Recognition of an AsnC/Lrp ligand-binding domain by a designed nanobody

The target was the ligand-binding domain-containing protein of an AsnC/Lrp-type transcription regulator from Thermoprotei: MRARKMVKGYILVSTKPGKEYEVASEIMKIPFVSDVDVTYGLWDIVVRVEAPSLSDLDKIISNIRTLKFIEQTATLISQEMS

The starting binder was a nanobody (VHH) of 116 residues: QVQLQESGGGLVQPGGSLRLSCAASGDTSSIELKGWYRQSPGKQRELVATINRDGIILHVYSVKGRFTISRENAKNAWYLQMNSLKPEDTGVYYCHAEFIDGDSSWGQGTQVTVSS

Predicted structure:
């Protein structure tokens, strides 16, 4: 059987200053998160996701948005390359 | 839920190494995050490193490259390898388990002192 095709994406997160690791730890509990990196710059956390569907990706985004100390999020969805 | 017990702390010279161990007993099946926190003199307890059930690892910036969290699921144990120790790493180190429901368990703490 073929492996199921996954939606790959990145969720960029900004948090209340000083709460980056608290927020990152909560994100690590969300299904389909494949990496969490705390960064310098405009965004505080980069979350890599590999979800079975766009619907599951929407659930990940919603879960992140409900966490304490979230200020902004932005989502980038990977395109397939031929 | 679970009981956690740390070992491996002690006195070490700057530049030295220590390996902390956390042994968990009880039902570990609902642990979502396994981690290490520390409390330095005059400061609040802070995250050092954590690993989730899928093996994704997060280290705080101040220890990145020097400390490594690891686990042995068959032994219900996780570890903190601490290399290139500095005086500012001095403190009480706690192992930590966070469950799916958000509850936590903490060890009693083990002292790490980095002094010449």
């Amino acid at each position: 059987m073929r492996a199921r095709k996954m939606v790959k994406g990145y969720i960029l997160v900004s948090t209340k200053p000083g709460k980056e690791y608290e927020v990152a730890s909560e994100i690590m509990k969300i299904p389909f998160v494949s990496d969490v990196d705390v960064t310098y710059g405009l965004w505080d956390i980069v979350v890599r996701v590999e979800a079975p569907s766009l619907s599951d990706l929407d659930k990940i985004i919603s879960n992140i948005r409900t966490l304490k100390f979230i200020e902004q999020t932005a989502t980038l969805i990977s395109q397939e390359m031929s | 839920q679970v009981q956690l017990q740390e070992s491996g702390g002690g006195l070490v010279q700057p530049g030295g190494s220590l390996r902390l161990s956390c042994a968990a007993s009880g039902d570990t099946s609902s642990i979502e995050l396994k981690g290490w926190y520390r409390q330095s003199p005059g400061k609040q307890r802070e995250l050092v490193a954590t690993i989730n059930r899928d093996g994704i690892i997060l280290h705080v910036y101040s220890v990145k490259g020097r400390f490594t969290i690891s686990r042995e699921n068959a032994k219900n144990a996780w570890y903190l390898q601490m290399n290139s120790l500095k005086p500012e790493d001095t403190g009480v180190y706690y192992c930590h388990a966070e469950f799916i429901d958000g509850d936590s368990s903490w060890g009693q703490g083990t002292q790490v002192t980095v002094s010449s």

Residues are numbered sequentially along each chain, without an antibody numbering scheme. All structures and outcomes described here are computed predictions, plausible but never checked by measurement.

The site comprised a target helix bearing Y21, A24, S25, E26, M28 and K29, a loop running through I30, P31 and V33, and a strand from S34 to V38, followed by Y40. In the starting complex, the binder's CDR2 gathered around target M28. N52 touched it and hydrogen-bonded to its backbone, I56 lay against it and S34, and L58 bridged it to A24 and Y21. From CDR1, E32 rested on target K29 and L33 on S25 and K29. E98 of CDR3 formed a salt bridge with K29, though close to the like charge of target E26. In the framework, L47 and V60 leaned on target Y21, while Y61 made a backbone hydrogen bond with Y21 and touched Y40.

Each trial placed substitutions in the template, meaning the best design up to that point, and was judged against it. The starting nanobody was the first template.

Trial 1. D54→W left computed binding about level, and the template was retained. The aspartate, in CDR2, had made no lasting contact, whereas the tryptophan lay against I30 and P31 in the target's loop. An indole ring is a natural partner for such nonpolar residues, but the added contact brought no evident advantage by itself.

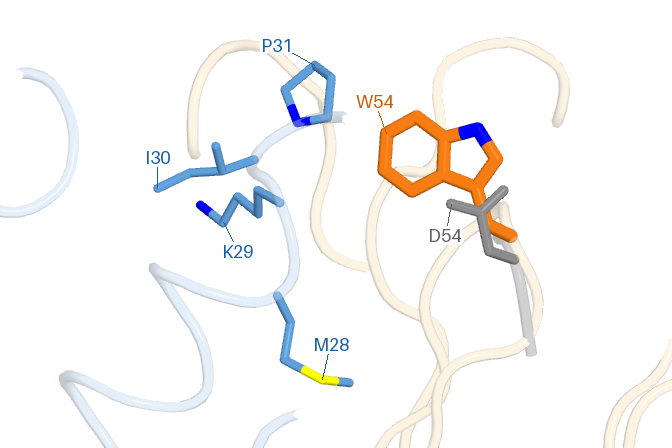
D54→W near target M28, K29, I30 and P31, with the old side chain in gray, the new one in orange and target residues in blue. In every panel, a dashed line is a polar contact in that particular model; a bond that most other predictions lack is treated as absent in the text.

Trial 2. I51→L + L58→R came out far behind in the prediction, and no reliable binding mode emerged. Within CDR2, I51 had only grazed target M28, but L58 had covered the nonpolar patch of Y21, A24 and M28. Burying a charged guanidinium group there would be costly, which makes the arginine the likelier cause, although the two changes were not separated.

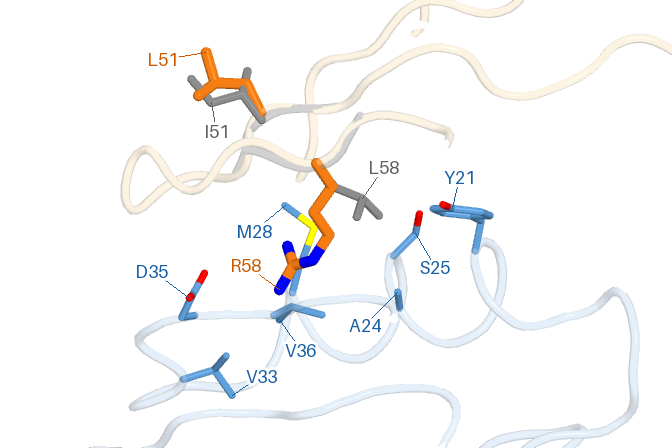
I51→L + L58→R, overlaid on the template's pose, near target Y21, A24, S25 and M28.

Trial 3. With N52→V + L58→V, the nanobody was far less likely to bind, by the model, and could not be placed with confidence. Both CDR2 residues had engaged target M28. Valine has no side-chain group to replace the hydrogen bond of N52, and it may be too short to span Y21, A24 and M28 as L58 did. Either loss could have been responsible.

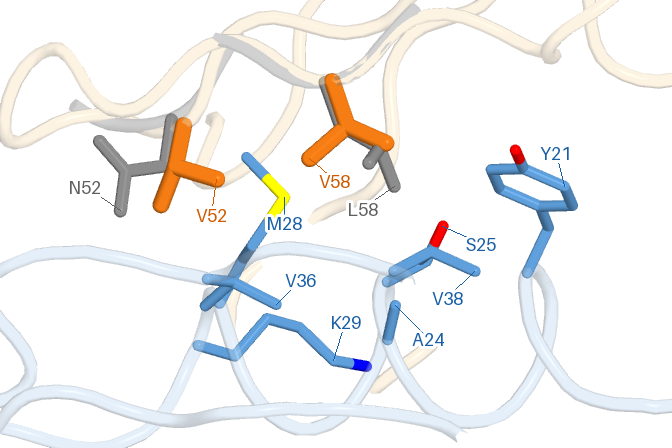
N52→V + L58→V, set in the template's pose, with target Y21, A24, M28 and K29.

Trial 4. L33→Y + I57→V underperformed badly in silico, yielding no dependable complex. L33 of CDR1 had fitted against S25 and K29 on the target helix, while I57 of CDR2 had scarcely reached M28. The broad, rigid tyrosine ring may have crowded the helix. Trimming the peripheral isoleucine seems the milder change, but its share is unknown.

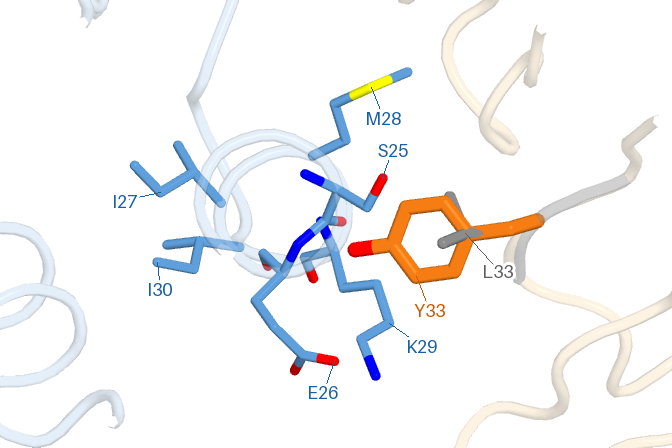
L33→Y, superimposed on the template's pose, beside target S25, E26, M28 and K29.

Trial 5. L58→R + H59→K sent computed binding sharply down and left the pose uncertain. H59, in CDR2, had only brushed target Y21. As in trial 2, an arginine replaced the leucine over Y21, A24 and M28. The same result with a different companion strengthened the inference that this patch resists a charged side chain.

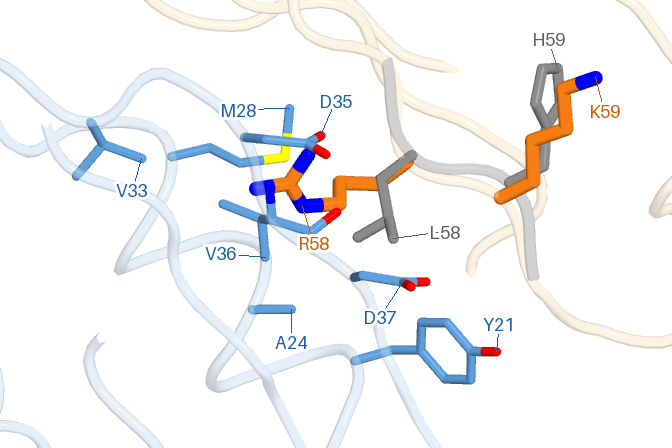
L58→R + H59→K, overlaid on the template's pose, near target Y21, A24, M28 and D35.

Trial 6. I57→F + L58→M was on a par with the template by the score and was not adopted. Methionine at binder position 58 kept the contacts with target Y21, A24 and M28, and phenylalanine at 57 stayed as marginal to M28 as isoleucine had been. Set beside the arginine and valine variants, this suggested that position 58 needs a nonpolar side chain with roughly the reach of leucine.

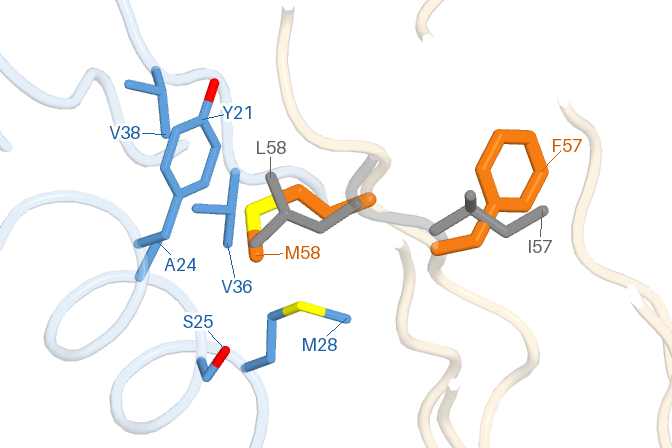
I57→F + L58→M with target Y21, A24, S25 and M28.

Trial 7. L33→F + I56→T proved far inferior by the score, with no trustworthy pose. An aromatic ring again replaced the CDR1 leucine that had met target S25 and K29, and it may have been too bulky. In CDR2, threonine also brought a hydroxyl to where I56 had lain against target M28 and S34. The trial could not distinguish these effects.

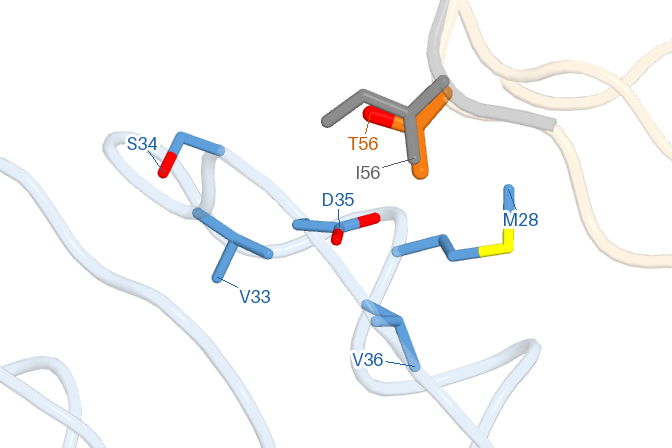
I56→T, placed in the template's pose, near target M28, V33, S34 and D35.

Trial 8. E32→I + K34→Y + D54→W came out ahead in the prediction and became the template. In CDR1, I32 took over the glutamate's contact with target K29, where it could offer a nonpolar surface to the lysine's hydrocarbon stem. Binder position 34 had no stable contact as either lysine or tyrosine. W54 settled on target P31, and the unchanged L33 gained a contact with M28. Since D54→W alone had been neutral, the gain probably involved the CDR1 substitutions, alone or together with the tryptophan.

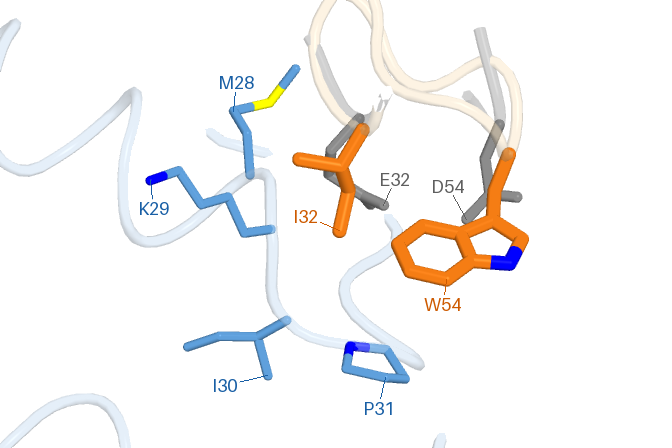
E32→I and D54→W with target M28, K29, I30 and P31.

Trial 9. I56→V raised computed binding, and this variant became the template. The valine, shorter by one carbon, still met target M28 and S34 from CDR2, while binder L33 lost its contact with S25. A smaller nonpolar residue may have let the loop seat more comfortably, but the contacts themselves did not explain the gain.

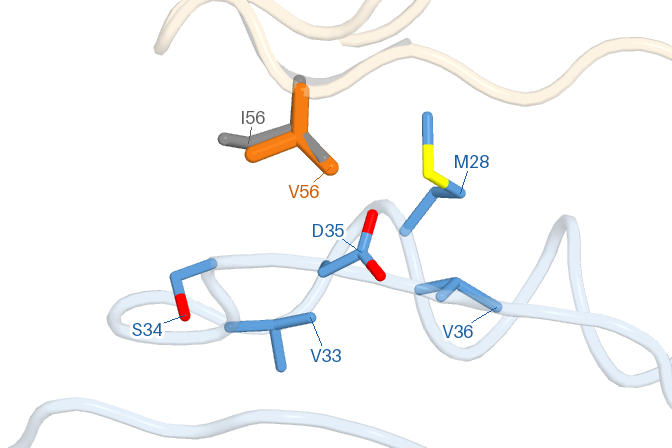
I56→V beside target M28, V33, S34, D35 and V36.

Trial 10. W54→R + D103→S underperformed in silico and was dropped. The arginine exchanged the tryptophan's contact with target P31 for hydrogen bonds to the backbone of M28, I30 and V33. Binder T50 came to rest on M28, while E98 no longer lay against K29. Position 103, in CDR3, had no persistent contact before or after. The new hydrogen bonds may not have repaid the cost of stripping water from the arginine, though the serine could also have contributed.

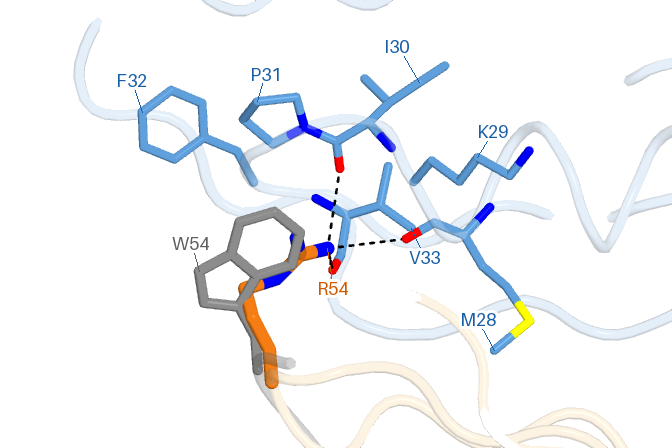
W54→R with target M28, I30, P31 and V33.

Trial 11. L33→E + N52→Y made the nanobody much less likely to bind, by the model, which found no convincing pose. Glutamate put a charge where L33 had covered target M28 and K29, on a helix that also carries the acidic E26. Tyrosine put a large ring where N52 had bonded to the M28 backbone. Both were plausible sources of the loss.

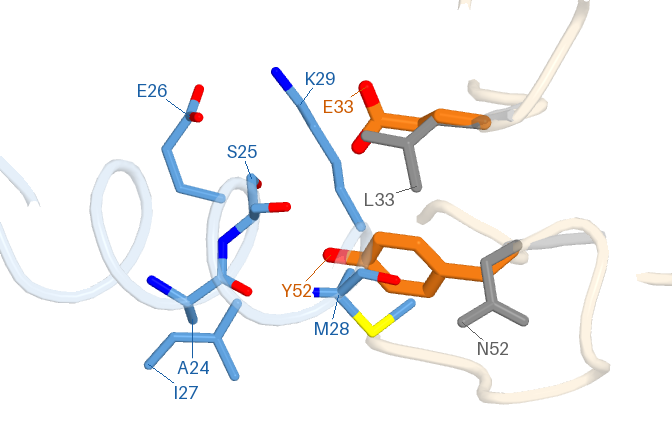
L33→E + N52→Y, superimposed on the template's pose, near target S25, E26, M28 and K29.

Trial 12. N52→L fell far behind in the prediction, and the complex was no longer well defined. Leucine is close to asparagine in size but lacks the amide that bonded to the backbone of target M28. As a lone substitution, it isolated the importance of this CDR2 position. The hydrogen bond was probably essential, which would also fit the valine and tyrosine variants.

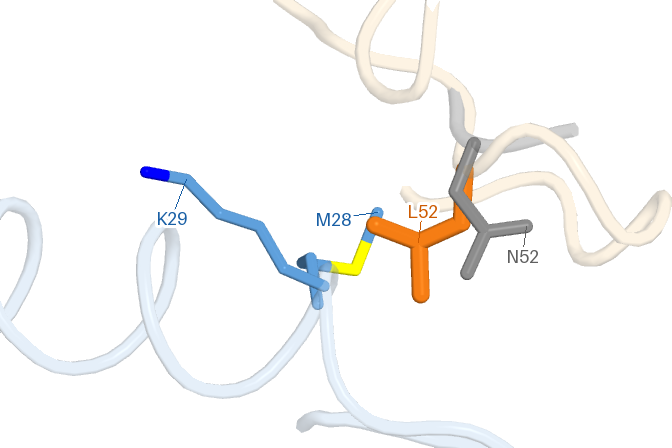
N52→L, set in the template's pose, beside target M28 and K29.

Trial 13. For T50→F + L58→N, computed binding dropped steeply and no credible pose remained. T50, in CDR2, had been at the fringe of target M28, where a phenyl ring may not have had room. Asparagine at 58 put a polar amide on the patch of Y21, A24 and M28. The result agreed with a need for nonpolar character at 58, without isolating it.

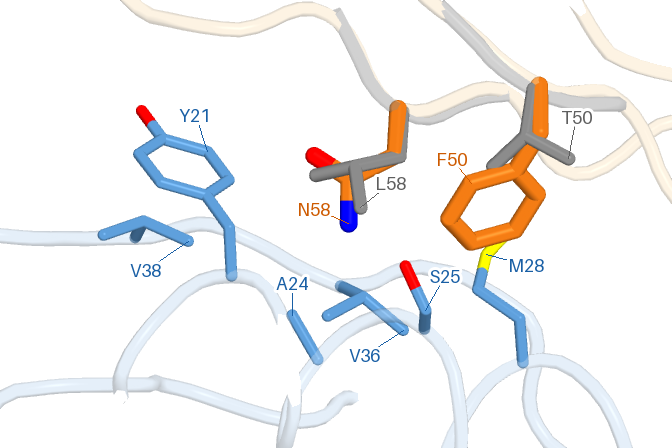
T50→F + L58→N, overlaid on the template's pose, with target Y21, A24, S25 and M28.

Trial 14. I57→R + I100→T outperformed the template in silico and replaced it. Arginine at 57 only skimmed target M28, as isoleucine had, and CDR3 position 100 stayed without a lasting contact. Both substitutions traded a hydrophobic side chain for a polar one outside the core of the interface, which may suit positions open to solvent. The contacts gave no explanation, and neither substitution could be credited alone.

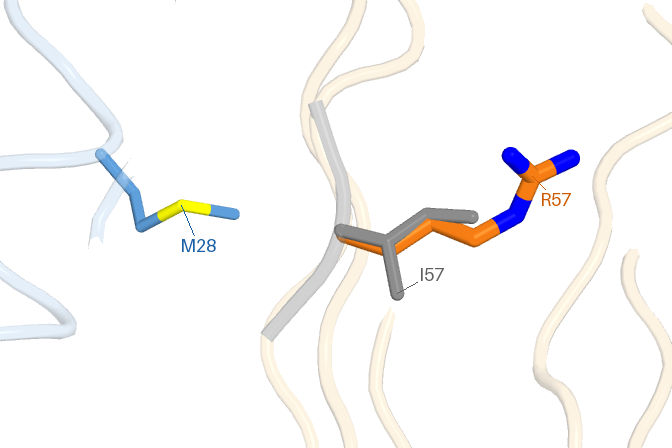
I57→R near target M28.

Trial 15. L33→R + W54→H + H59→Q was markedly inferior by the score, and the binder's placement became unreliable. Arginine replaced the leucine lying on target M28 and K29, where its charge might have been repelled by the lysine. Histidine offered target P31 a smaller ring than tryptophan, and glutamine replaced a residue that had hardly met Y21. Position 33 was the chief suspect, since other variants altered there had fared similarly, though always with accompanying changes.

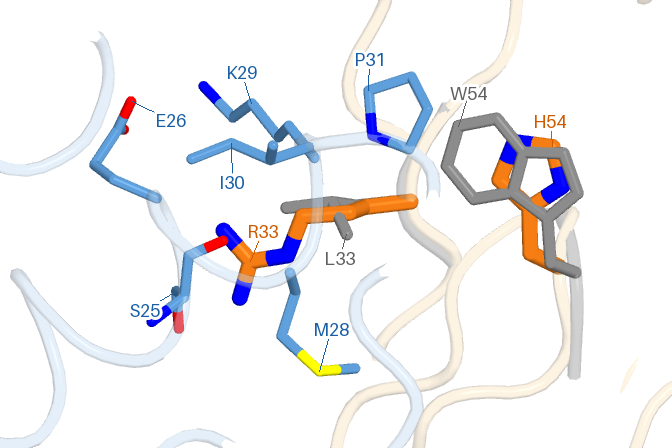
L33→R and W54→H, placed in the template's pose, near target S25, M28, K29 and P31.

Trial 16. S30→N + D103→T made no appreciable difference in the prediction, so the template stood. Neither position 30 in CDR1 nor position 103 in CDR3 held a steady contact with the target in either form. Exchanging small polar residues away from the interface would be expected to matter little.

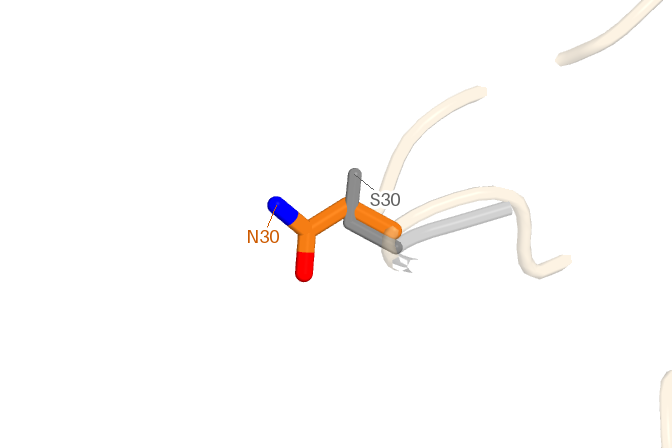
S30→N, with no target residue near enough to be drawn.

Trial 17. After I32→T, the nanobody was less likely to bind, by the model, and the template was kept. Isoleucine had lain firmly against target K29, whereas the shorter, more polar threonine barely reached it. This single substitution suggested that position 32 needs enough hydrocarbon to cover the lysine's stem, consistent with a role for E32→I in trial 8.

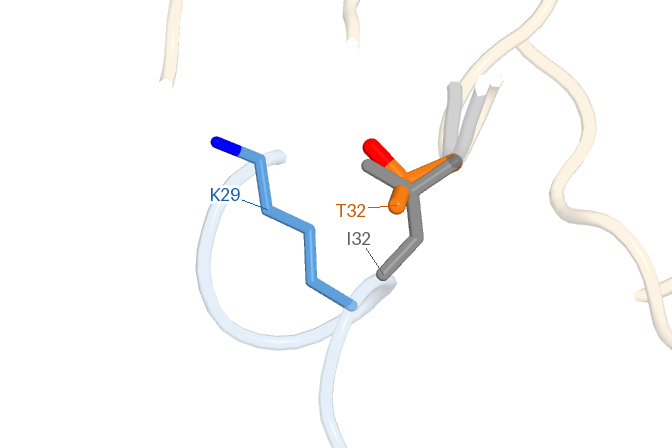
I32→T beside target K29.

Trial 18. D103→T left computed binding essentially unchanged and was not carried forward. Neither side chain engaged the target from this CDR3 position. The apparent indifference to losing the aspartate also pointed to W54→R as the more probable cause of the decline in trial 10.

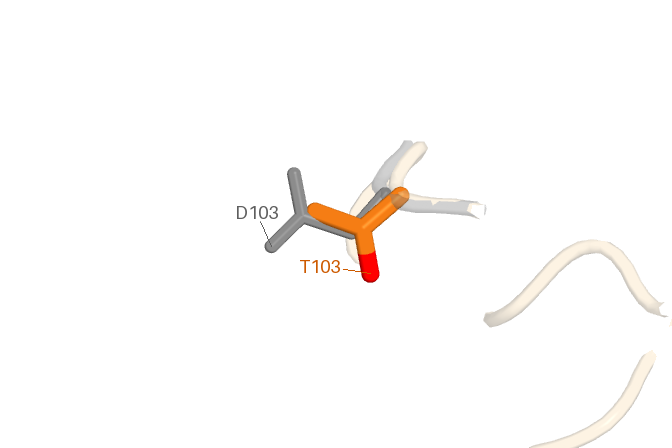
D103→T, with no target residue within drawing range.

The best design was the template from trial 14, carrying E32→I + K34→Y + D54→W + I56→V + I57→R + I100→T. It came out far ahead of the starting nanobody in the prediction, and its interface was modelled with confidence. In this complex, framework residue K64 formed a salt bridge with target D37, and Y61 kept its backbone hydrogen bond with Y21 but no longer rested on Y40.

Its sequence was: QVQLQESGGGLVQPGGSLRLSCAASGDTSSIILYGWYRQSPGKQRELVATINRWGVRLHVYSVKGRFTISRENAKNAWYLQMNSLKPEDTGVYYCHAEFTDGDSSWGQGTQVTVSS

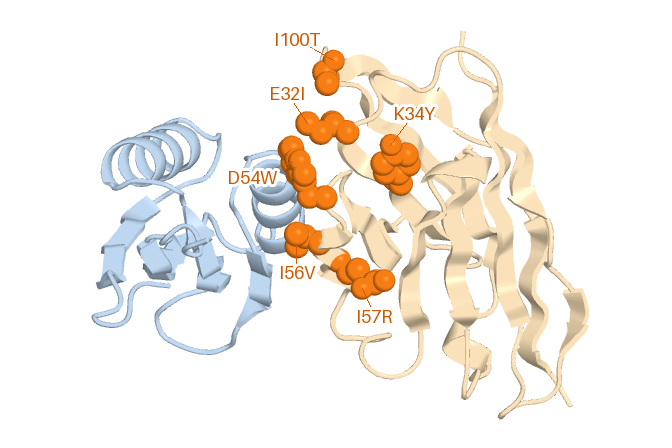
The whole final complex, with the target in pale blue, the binder in pale orange and the side chains that differ from the start as orange spheres.

For this target, the predictions favor a close, largely nonpolar fit around M28, secured by a hydrogen bond from binder N52 to that residue's backbone. Position 58 suits leucine or methionine over target Y21, A24 and M28, and position 56 suits valine over isoleucine against M28 and S34. In CDR1, the preferred pair is leucine at 33 and isoleucine at 32, covering target M28 and the stem of K29. Tryptophan at 54 lies on target P31, although it gave no gain alone. The framework contacts of L47, V60 and Y61 with target Y21 and the salt bridge from E98 to K29 persisted, but were never tested by substitution. Binder positions 30, 57, 100 and 103 appear to accept polar residues.

The clearest things to avoid, by the model, are removing the amide of N52 and shrinking I32 to threonine. Aromatic or charged residues at 33, and charged, polar or shorter ones at 58, also look unfavorable, although they were seen only in combination with other substitutions. Extra contacts or hydrogen bonds did not in themselves improve predicted binding.